# Designing a nanobody against a UPAR/Ly6 domain

The target is a UPAR/Ly6 domain-containing protein from Percomorphaceae, possibly a single domain of it: MKTVIFALLVLLATTQSEALRCKCGGTYRNCRDPVETCYGSNQACASVIITVGSRPSYFQSCMSLLDCNKLNRPGISTARCCTTDLCNR

The starting binder is a nanobody (VHH): EVQLVESGGGLVQPGGSLRLSCAASGYTVSTGYNGWYRQAPGKGREFVAAIDPDGGTRYADSVKGRFTISRDNSKNTVYLQMNSLRAEDTAVYYCAALDPVSGFKFYWGQGTQVTVSS

A model of the two together, with the target as the first chain:
Amino acid sequence: MKTVIFALLVLLATTQSEALRCKCGGTYRNCRDPVETCYGSNQACASVIITVGSRPSYFQSCMSLLDCNKLNRPGISTARCCTTDLCNR
Amino acid sequence: EVQLVESGGGLVQPGGSLRLSCAASGYTVSTGYNGWYRQAPGKGREFVAAIDPDGGTRYADSVKGRFTISRDNSKNTVYLQMNSLRAEDTAVYYCAALDPVSGFKFYWGQGTQVTVSS
């Protein structure tokens, strides 16, 4: 019993310490919580401004670093992508 | 799977007109940000025009007044009407989409050639 409980606690600790946490918010997000836990590999915290139309839109979320970098697209959007907890202020 | 397929390119004389089409599948044009970029030989890919879900538009200064972006939601298709074409408009034109529903994934088409020459 003690060995199984210890192994479960180690697994939970290692998975929790690996997960990036990011701010969640903005125009296109129905965030349940202002902090979002990222799932998947190579995740980043994104802060994105979309500049098409009469009003700029923005959002903050988890996404893969690759997808975040693709949002630096002159004419449509700019993105700030970072990889430390809550860095996407 | 998202696919963007451009068509309508070709050879045209200066002062002429072309309409480019971008047929989309796997994502919904009406809820996305749709745009056109172009790449002339030996140059980088440059912004041409975009349309947002509410129908708001943005144009590069070099095409403003000559090009019009539009969409037909029933056909899931984006258009670029190009009028008063000039030699400097010669490029490969790429359809682009930014899809909020997919978590803001960004997609490219394969391109269509526009050549403006006398």

The site combines the target's loop residues Y28, T51, V52 and R73 to I76 with I50 and F59 on strands and D67 and L71 in a helical region. The nanobody meets it with all three CDR loops and part of its framework. Numbering is sequential along each chain and follows no antibody scheme.

All structures and binding outcomes here are computed, and none is measured. Each variant mutates the reference, meaning the best binder so far.

## 1. G56Y

How does predicted affinity change with G56Y in CDR2?

Prediction: It holds about steady. The glycine only grazes target V52 and G53, whereas tyrosine rests against G53 and S54. Binder Y33 meanwhile loses touch with target V52, so gains and losses may cancel. The reference keeps glycine.

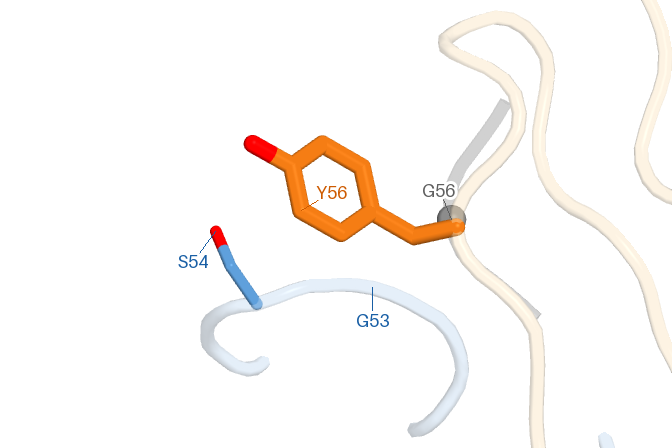
G56Y beside target G53 and S54, with the old residue gray, the new one orange and target residues blue. These views use one predicted model apiece and draw its polar contacts as dashes; only those that persist from model to model count as bonds in the text.

## 2. F106W

In which direction does F106W in CDR3 push binding?

Prediction: Downward. Phenylalanine lies against target R73. Tryptophan keeps that contact, reaches K70, L71 and I76, and hydrogen-bonds to the K70 backbone. These added contacts do not explain the decline, and F106 stays.

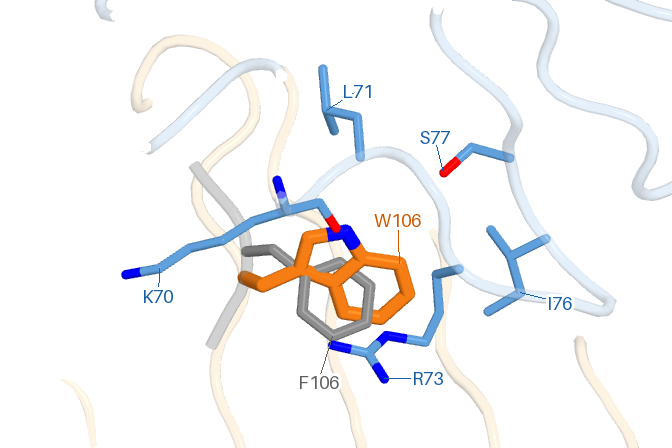
F106W with target K70, L71, R73 and I76.

## 3. Y33G

What does Y33G in CDR1 do to affinity for the target?

Prediction: It reduces it sharply, and the binder can no longer be placed reliably. The tyrosine hydrogen-bonds to target Y28 and nestles against Y28, I50 and V52. Glycine has no side chain to cover this hydrophobic patch, which probably costs the binder an anchor. Y33 stays.

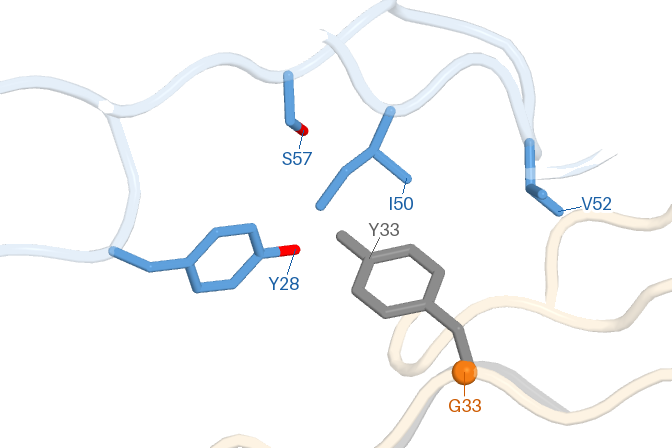
Y33G laid onto the earlier pose, with target Y28, I50 and V52.

## 4. R58Y

Following R58Y in CDR2, how does the binder compare with the reference?

Prediction: It binds worse. Arginine hydrogen-bonds to target T51. Tyrosine instead leans on V52 and G53 and bonds to the backbone of G53 and S54. Binder Y33 also loses its hold on target Y28, suggesting that the ring is accommodated at an anchor's expense. R58 remains.

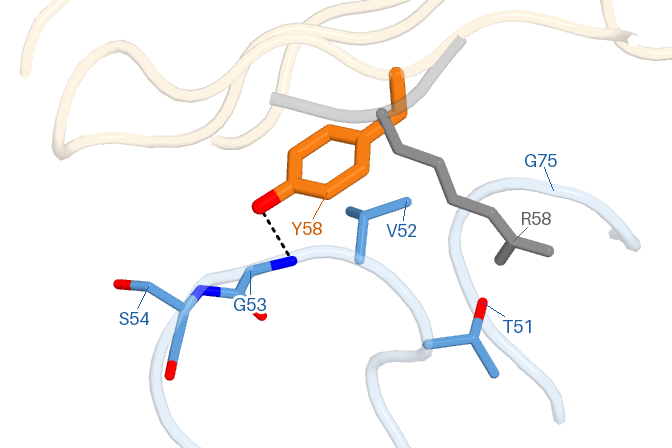
R58Y with target T51, V52, G53 and S54.

## 5. K105P

What change in predicted affinity results from K105P in CDR3?

Prediction: It falls steeply, and no dependable pose emerges. The lysine forms a salt bridge with target D67. Proline removes the positive charge and also constrains the backbone, so either effect could be responsible. The lysine is retained.

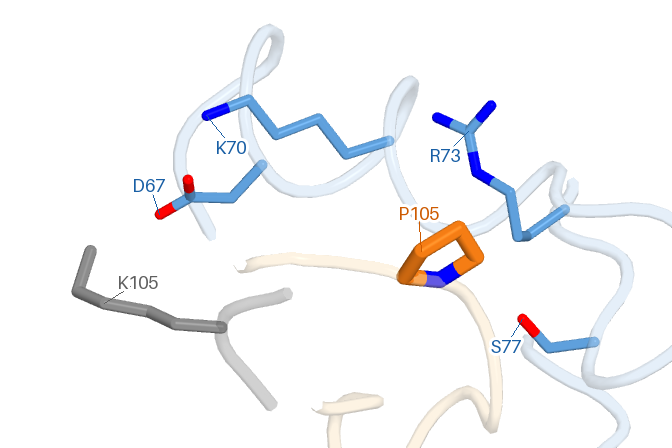
K105P laid onto the earlier pose, with target D67, K70 and R73.

## 6. F104W

Which way does F104W in CDR3 move binding?

Prediction: Hardly at all. Both rings sit against target Y28, I50 and F59, so this surface seems to accept either aromatic. Binder Y33 loses its hydrogen bond to target Y28 with no evident net cost. The reference is unchanged.

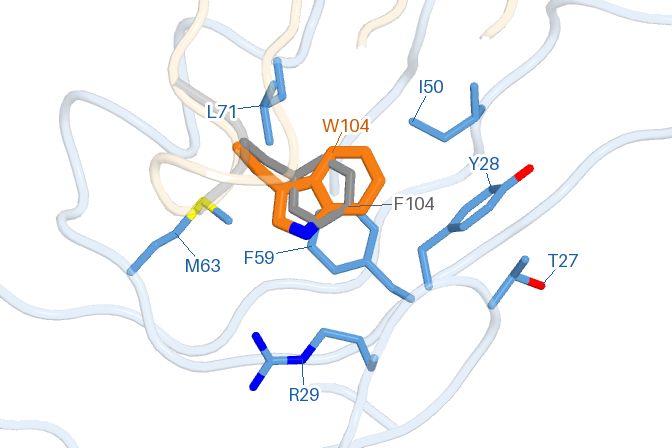
F104W with target Y28, I50 and F59.

## 7. P100V

What does P100V in CDR3 do to affinity?

Prediction: It raises it. Proline makes no lasting contact, while valine settles against target Y28. Binder F104 also extends to target R29 and M63. A compact hydrophobic side chain suits an aromatic neighbour, and removing proline may let the loop seat better. This variant becomes the reference.

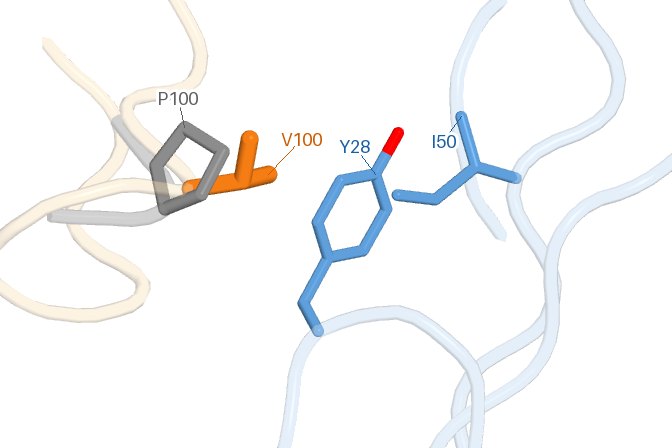
P100V with target Y28 and I50.

## 8. F104W with V100

With V100 in place, how does the F104W variant compare with the reference?

Prediction: It binds worse. Phenylalanine now touches target Y28, R29, F59 and M63. Tryptophan trades R29 and M63 for I50, and binder Y33 again loses its bond to target Y28. The larger ring apparently forfeits contacts that arrived with V100, showing how a neutral mutation can become costly in a new background. F104 stays.

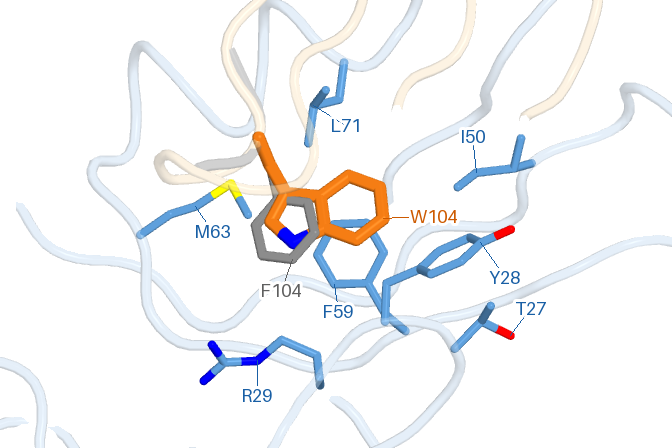
F104W with target Y28, R29, I50, F59 and M63.

## 9. F106W with V100

How does predicted affinity respond to F106W in this background?

Prediction: It falls. Phenylalanine touches target R73 and I76, and tryptophan adds L71 and a bond to the K70 backbone. However, binder Y37 loses its bond to the target R73 backbone, and binder F47 leaves target P74. The extra bulk may fit poorly beside this loop, and the mutation is dropped.

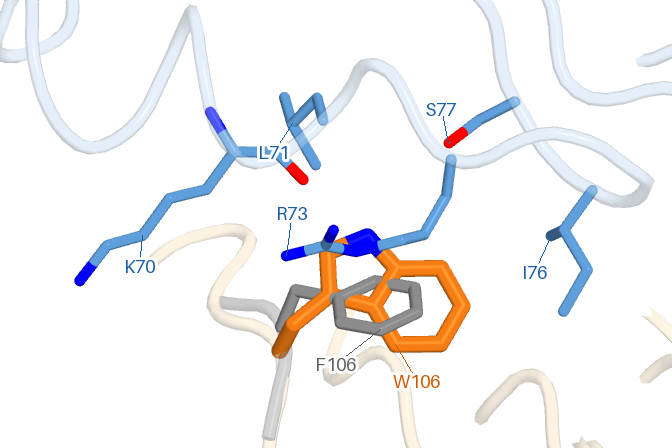
F106W with target K70, L71, R73 and I76.

## 10. V100A

In which direction does V100A push binding?

Prediction: Downward. Alanine only brushes target Y28, where valine makes steady contact, and binder F104 loses target R29 and M63. A methyl group seems too small for this space, so valine stays.

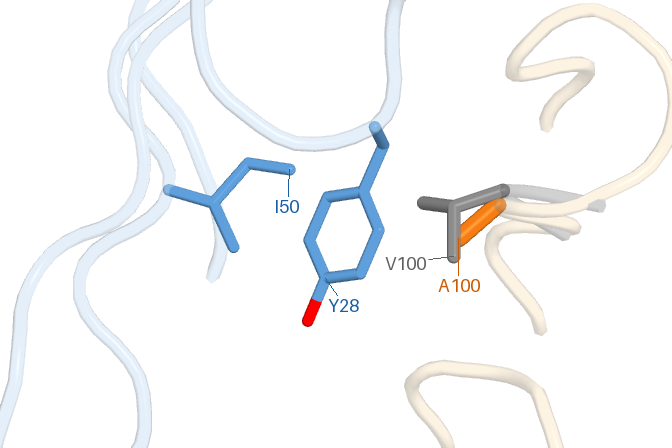
V100A with target Y28 and I50.

## 11. A50T

What does A50T in CDR2 do to affinity?

Prediction: It reduces it. Alanine fits against target V52 and I76. Threonine instead bonds to the V52 backbone and touches G53. The binder shifts, and its Y37 loses the bonds to the backbone of target R73 and P74. A larger, polar side chain probably does not fit the original arrangement. A50 is kept.

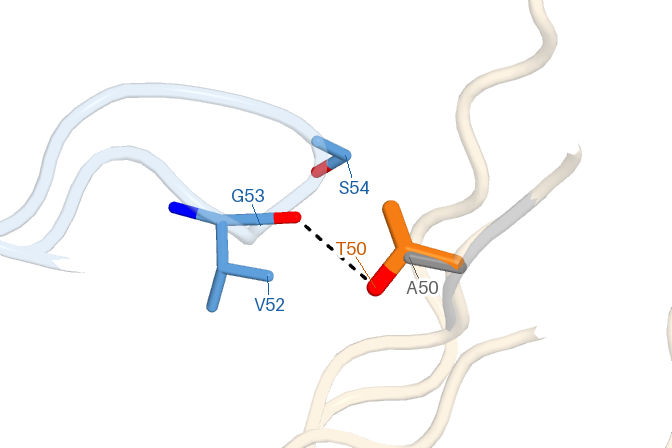
A50T with target V52, G53 and S54, the old binder laid onto the new pose.

## 12. I51R

Following I51R in CDR2, how does binding compare with the reference?

Prediction: It is comparable. Isoleucine and arginine both merely skim target V52, so even a new charge appears to matter little to this interface. The reference keeps I51.

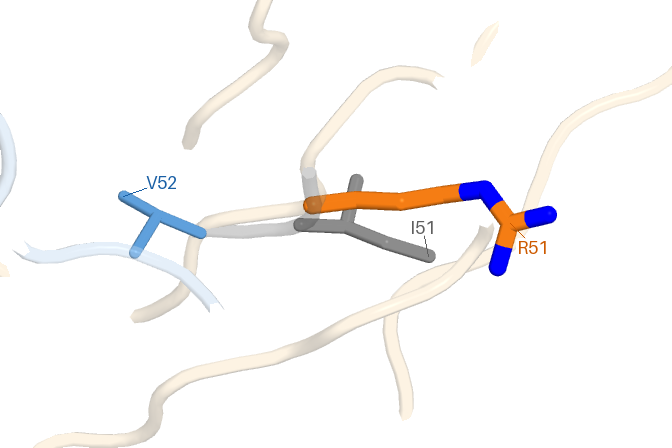
I51R near target V52.

## 13. Y33R

What happens to predicted affinity with Y33R?

Prediction: It falls. Arginine preserves the hydrogen bond to target Y28 and the contacts with Y28, I50 and V52, but lacks the bond that tyrosine makes to S57 in this reference. A flexible, charged chain probably covers this hydrophobic patch less well than a flat ring. Tyrosine remains.

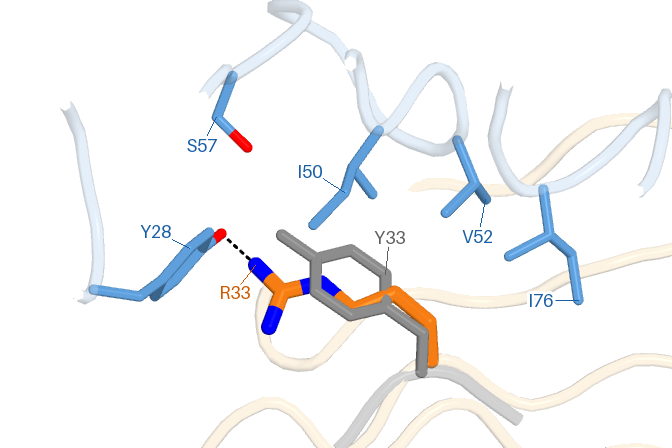
Y33R with target Y28, I50, V52 and S57.

## 14. V100L

Which way does V100L move binding?

Prediction: Downward. Leucine touches target Y28 as valine does, while binder Y37 loses its bond to the target R73 backbone. Since alanine also fares worse, size and shape seem to matter beyond hydrophobicity alone. V100 is retained.

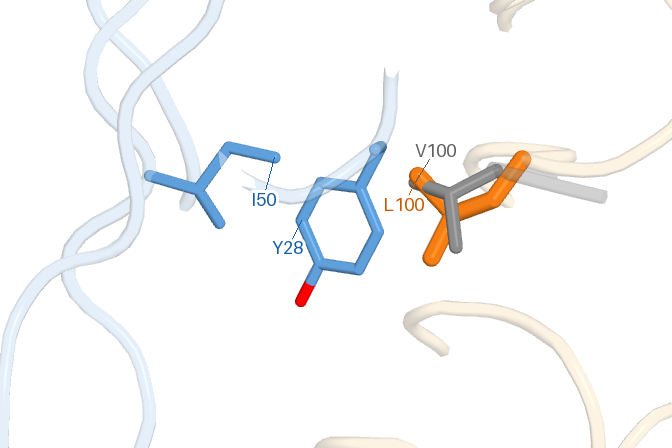
V100L with target Y28 and I50.

## 15. G103S

What does G103S in CDR3 do to affinity?

Prediction: It raises it. Neither residue makes steady contact with the target, so the effect is presumably indirect. Binder L98 gains target L71 and binder F106 gains target K70, although F104 loses target M63. Serine has less backbone freedom than glycine and may steady the loop. This variant becomes the reference.

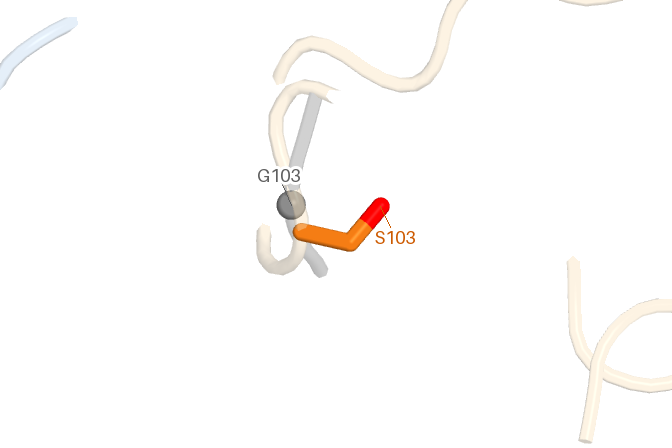
G103S, with no target residue close enough to be drawn.

## 16. V100P

With S103 in place, how does the V100P variant compare with the reference?

Prediction: It binds far worse. The restored proline touches target Y28, as valine does, so the contacts do not account for the drop. Proline's restricted backbone may be unsuitable here. Valine stays.

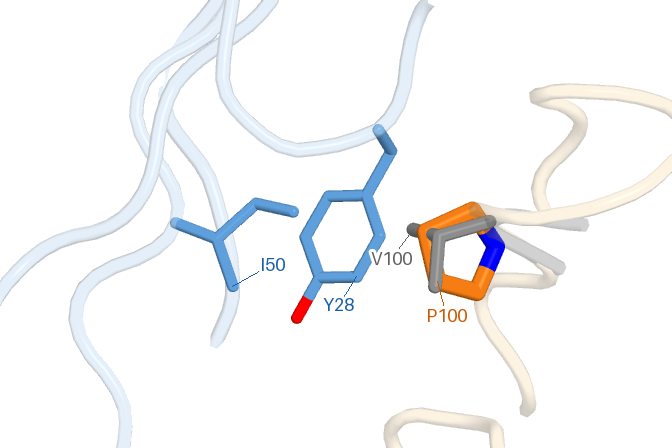
V100P with target Y28 and I50.

## 17. F104Y

How does predicted affinity change with F104Y?

Prediction: It falls. Phenylalanine lies against target Y28, R29 and F59. Tyrosine gains a hydrogen bond to R29 but leaves Y28, and binder F106 loses target I76. The hydroxyl may draw the ring away from a better hydrophobic fit. F104 remains.

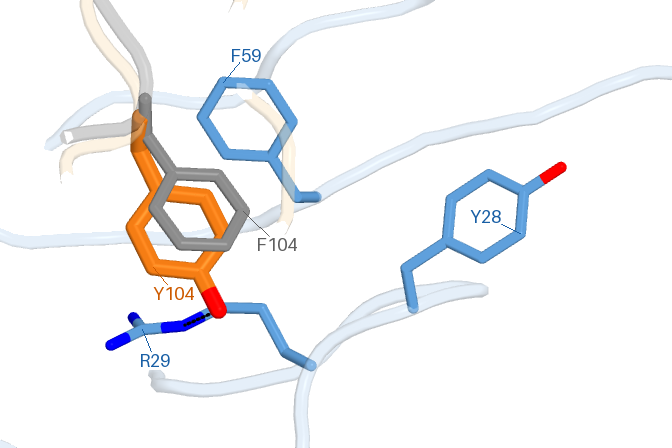
F104Y with target Y28, R29 and F59.

## 18. R58S

In which direction does R58S push binding?

Prediction: It stays about where it is. Arginine hydrogen-bonds to target T51 and the G75 backbone, and rests on G75. Serine replaces all this with a bond to the G53 backbone. The arginine's contacts thus look replaceable, suggesting that tyrosine's earlier penalty comes from its bulk. The reference keeps R58.

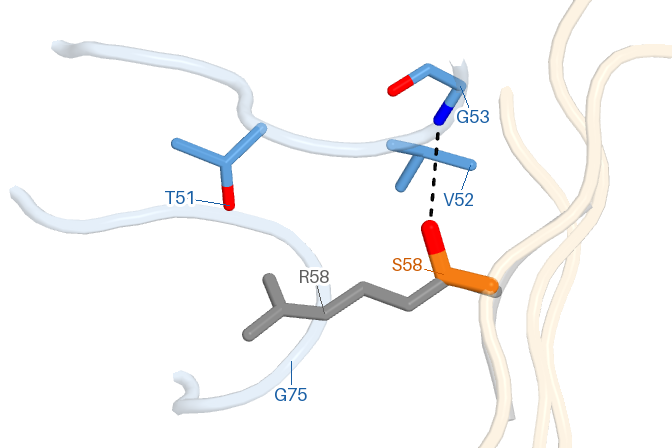
R58S with target T51, G53 and G75.

## The resulting binder

The best design carries P100V and G103S. It has a confidently modelled interface and is predicted to bind far better than the starting nanobody.

Its sequence is: EVQLVESGGGLVQPGGSLRLSCAASGYTVSTGYNGWYRQAPGKGREFVAAIDPDGGTRYADSVKGRFTISRDNSKNTVYLQMNSLRAEDTAVYYCAALDVVSSFKFYWGQGTQVTVSS

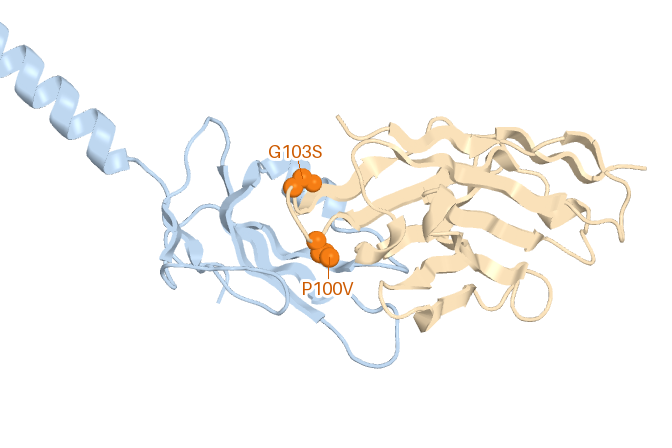
The final complex, with the target pale blue, the binder pale orange and the side chains that differ from the start as orange spheres.

## What this target wants

The predictions favor close hydrophobic coverage of target Y28, I50, V52 and F59. On the binder, that means tyrosine at 33, compact valine at 100, phenylalanine at 104 and a small alanine at 50.

They also favor lysine at binder position 105, opposite target D67, and phenylalanine at 106, beside target K70, L71, R73 and I76. Serine is preferred to glycine at 103, probably for loop shape. Binder Y37, F47, D52, L98 and W108 contribute contacts too, but no variant tests them. Positions 51 and 56 tolerate the substitutions tried, and 58 accepts arginine or serine.

The predictions argue most strongly against glycine at 33 and proline at 100 or 105. They also disfavor arginine at 33, threonine at 50, tyrosine at 58, alanine or leucine at 100, and larger rings at 104 and 106. A new contact or hydrogen bond often brings no predicted gain here, especially when it displaces an existing fit.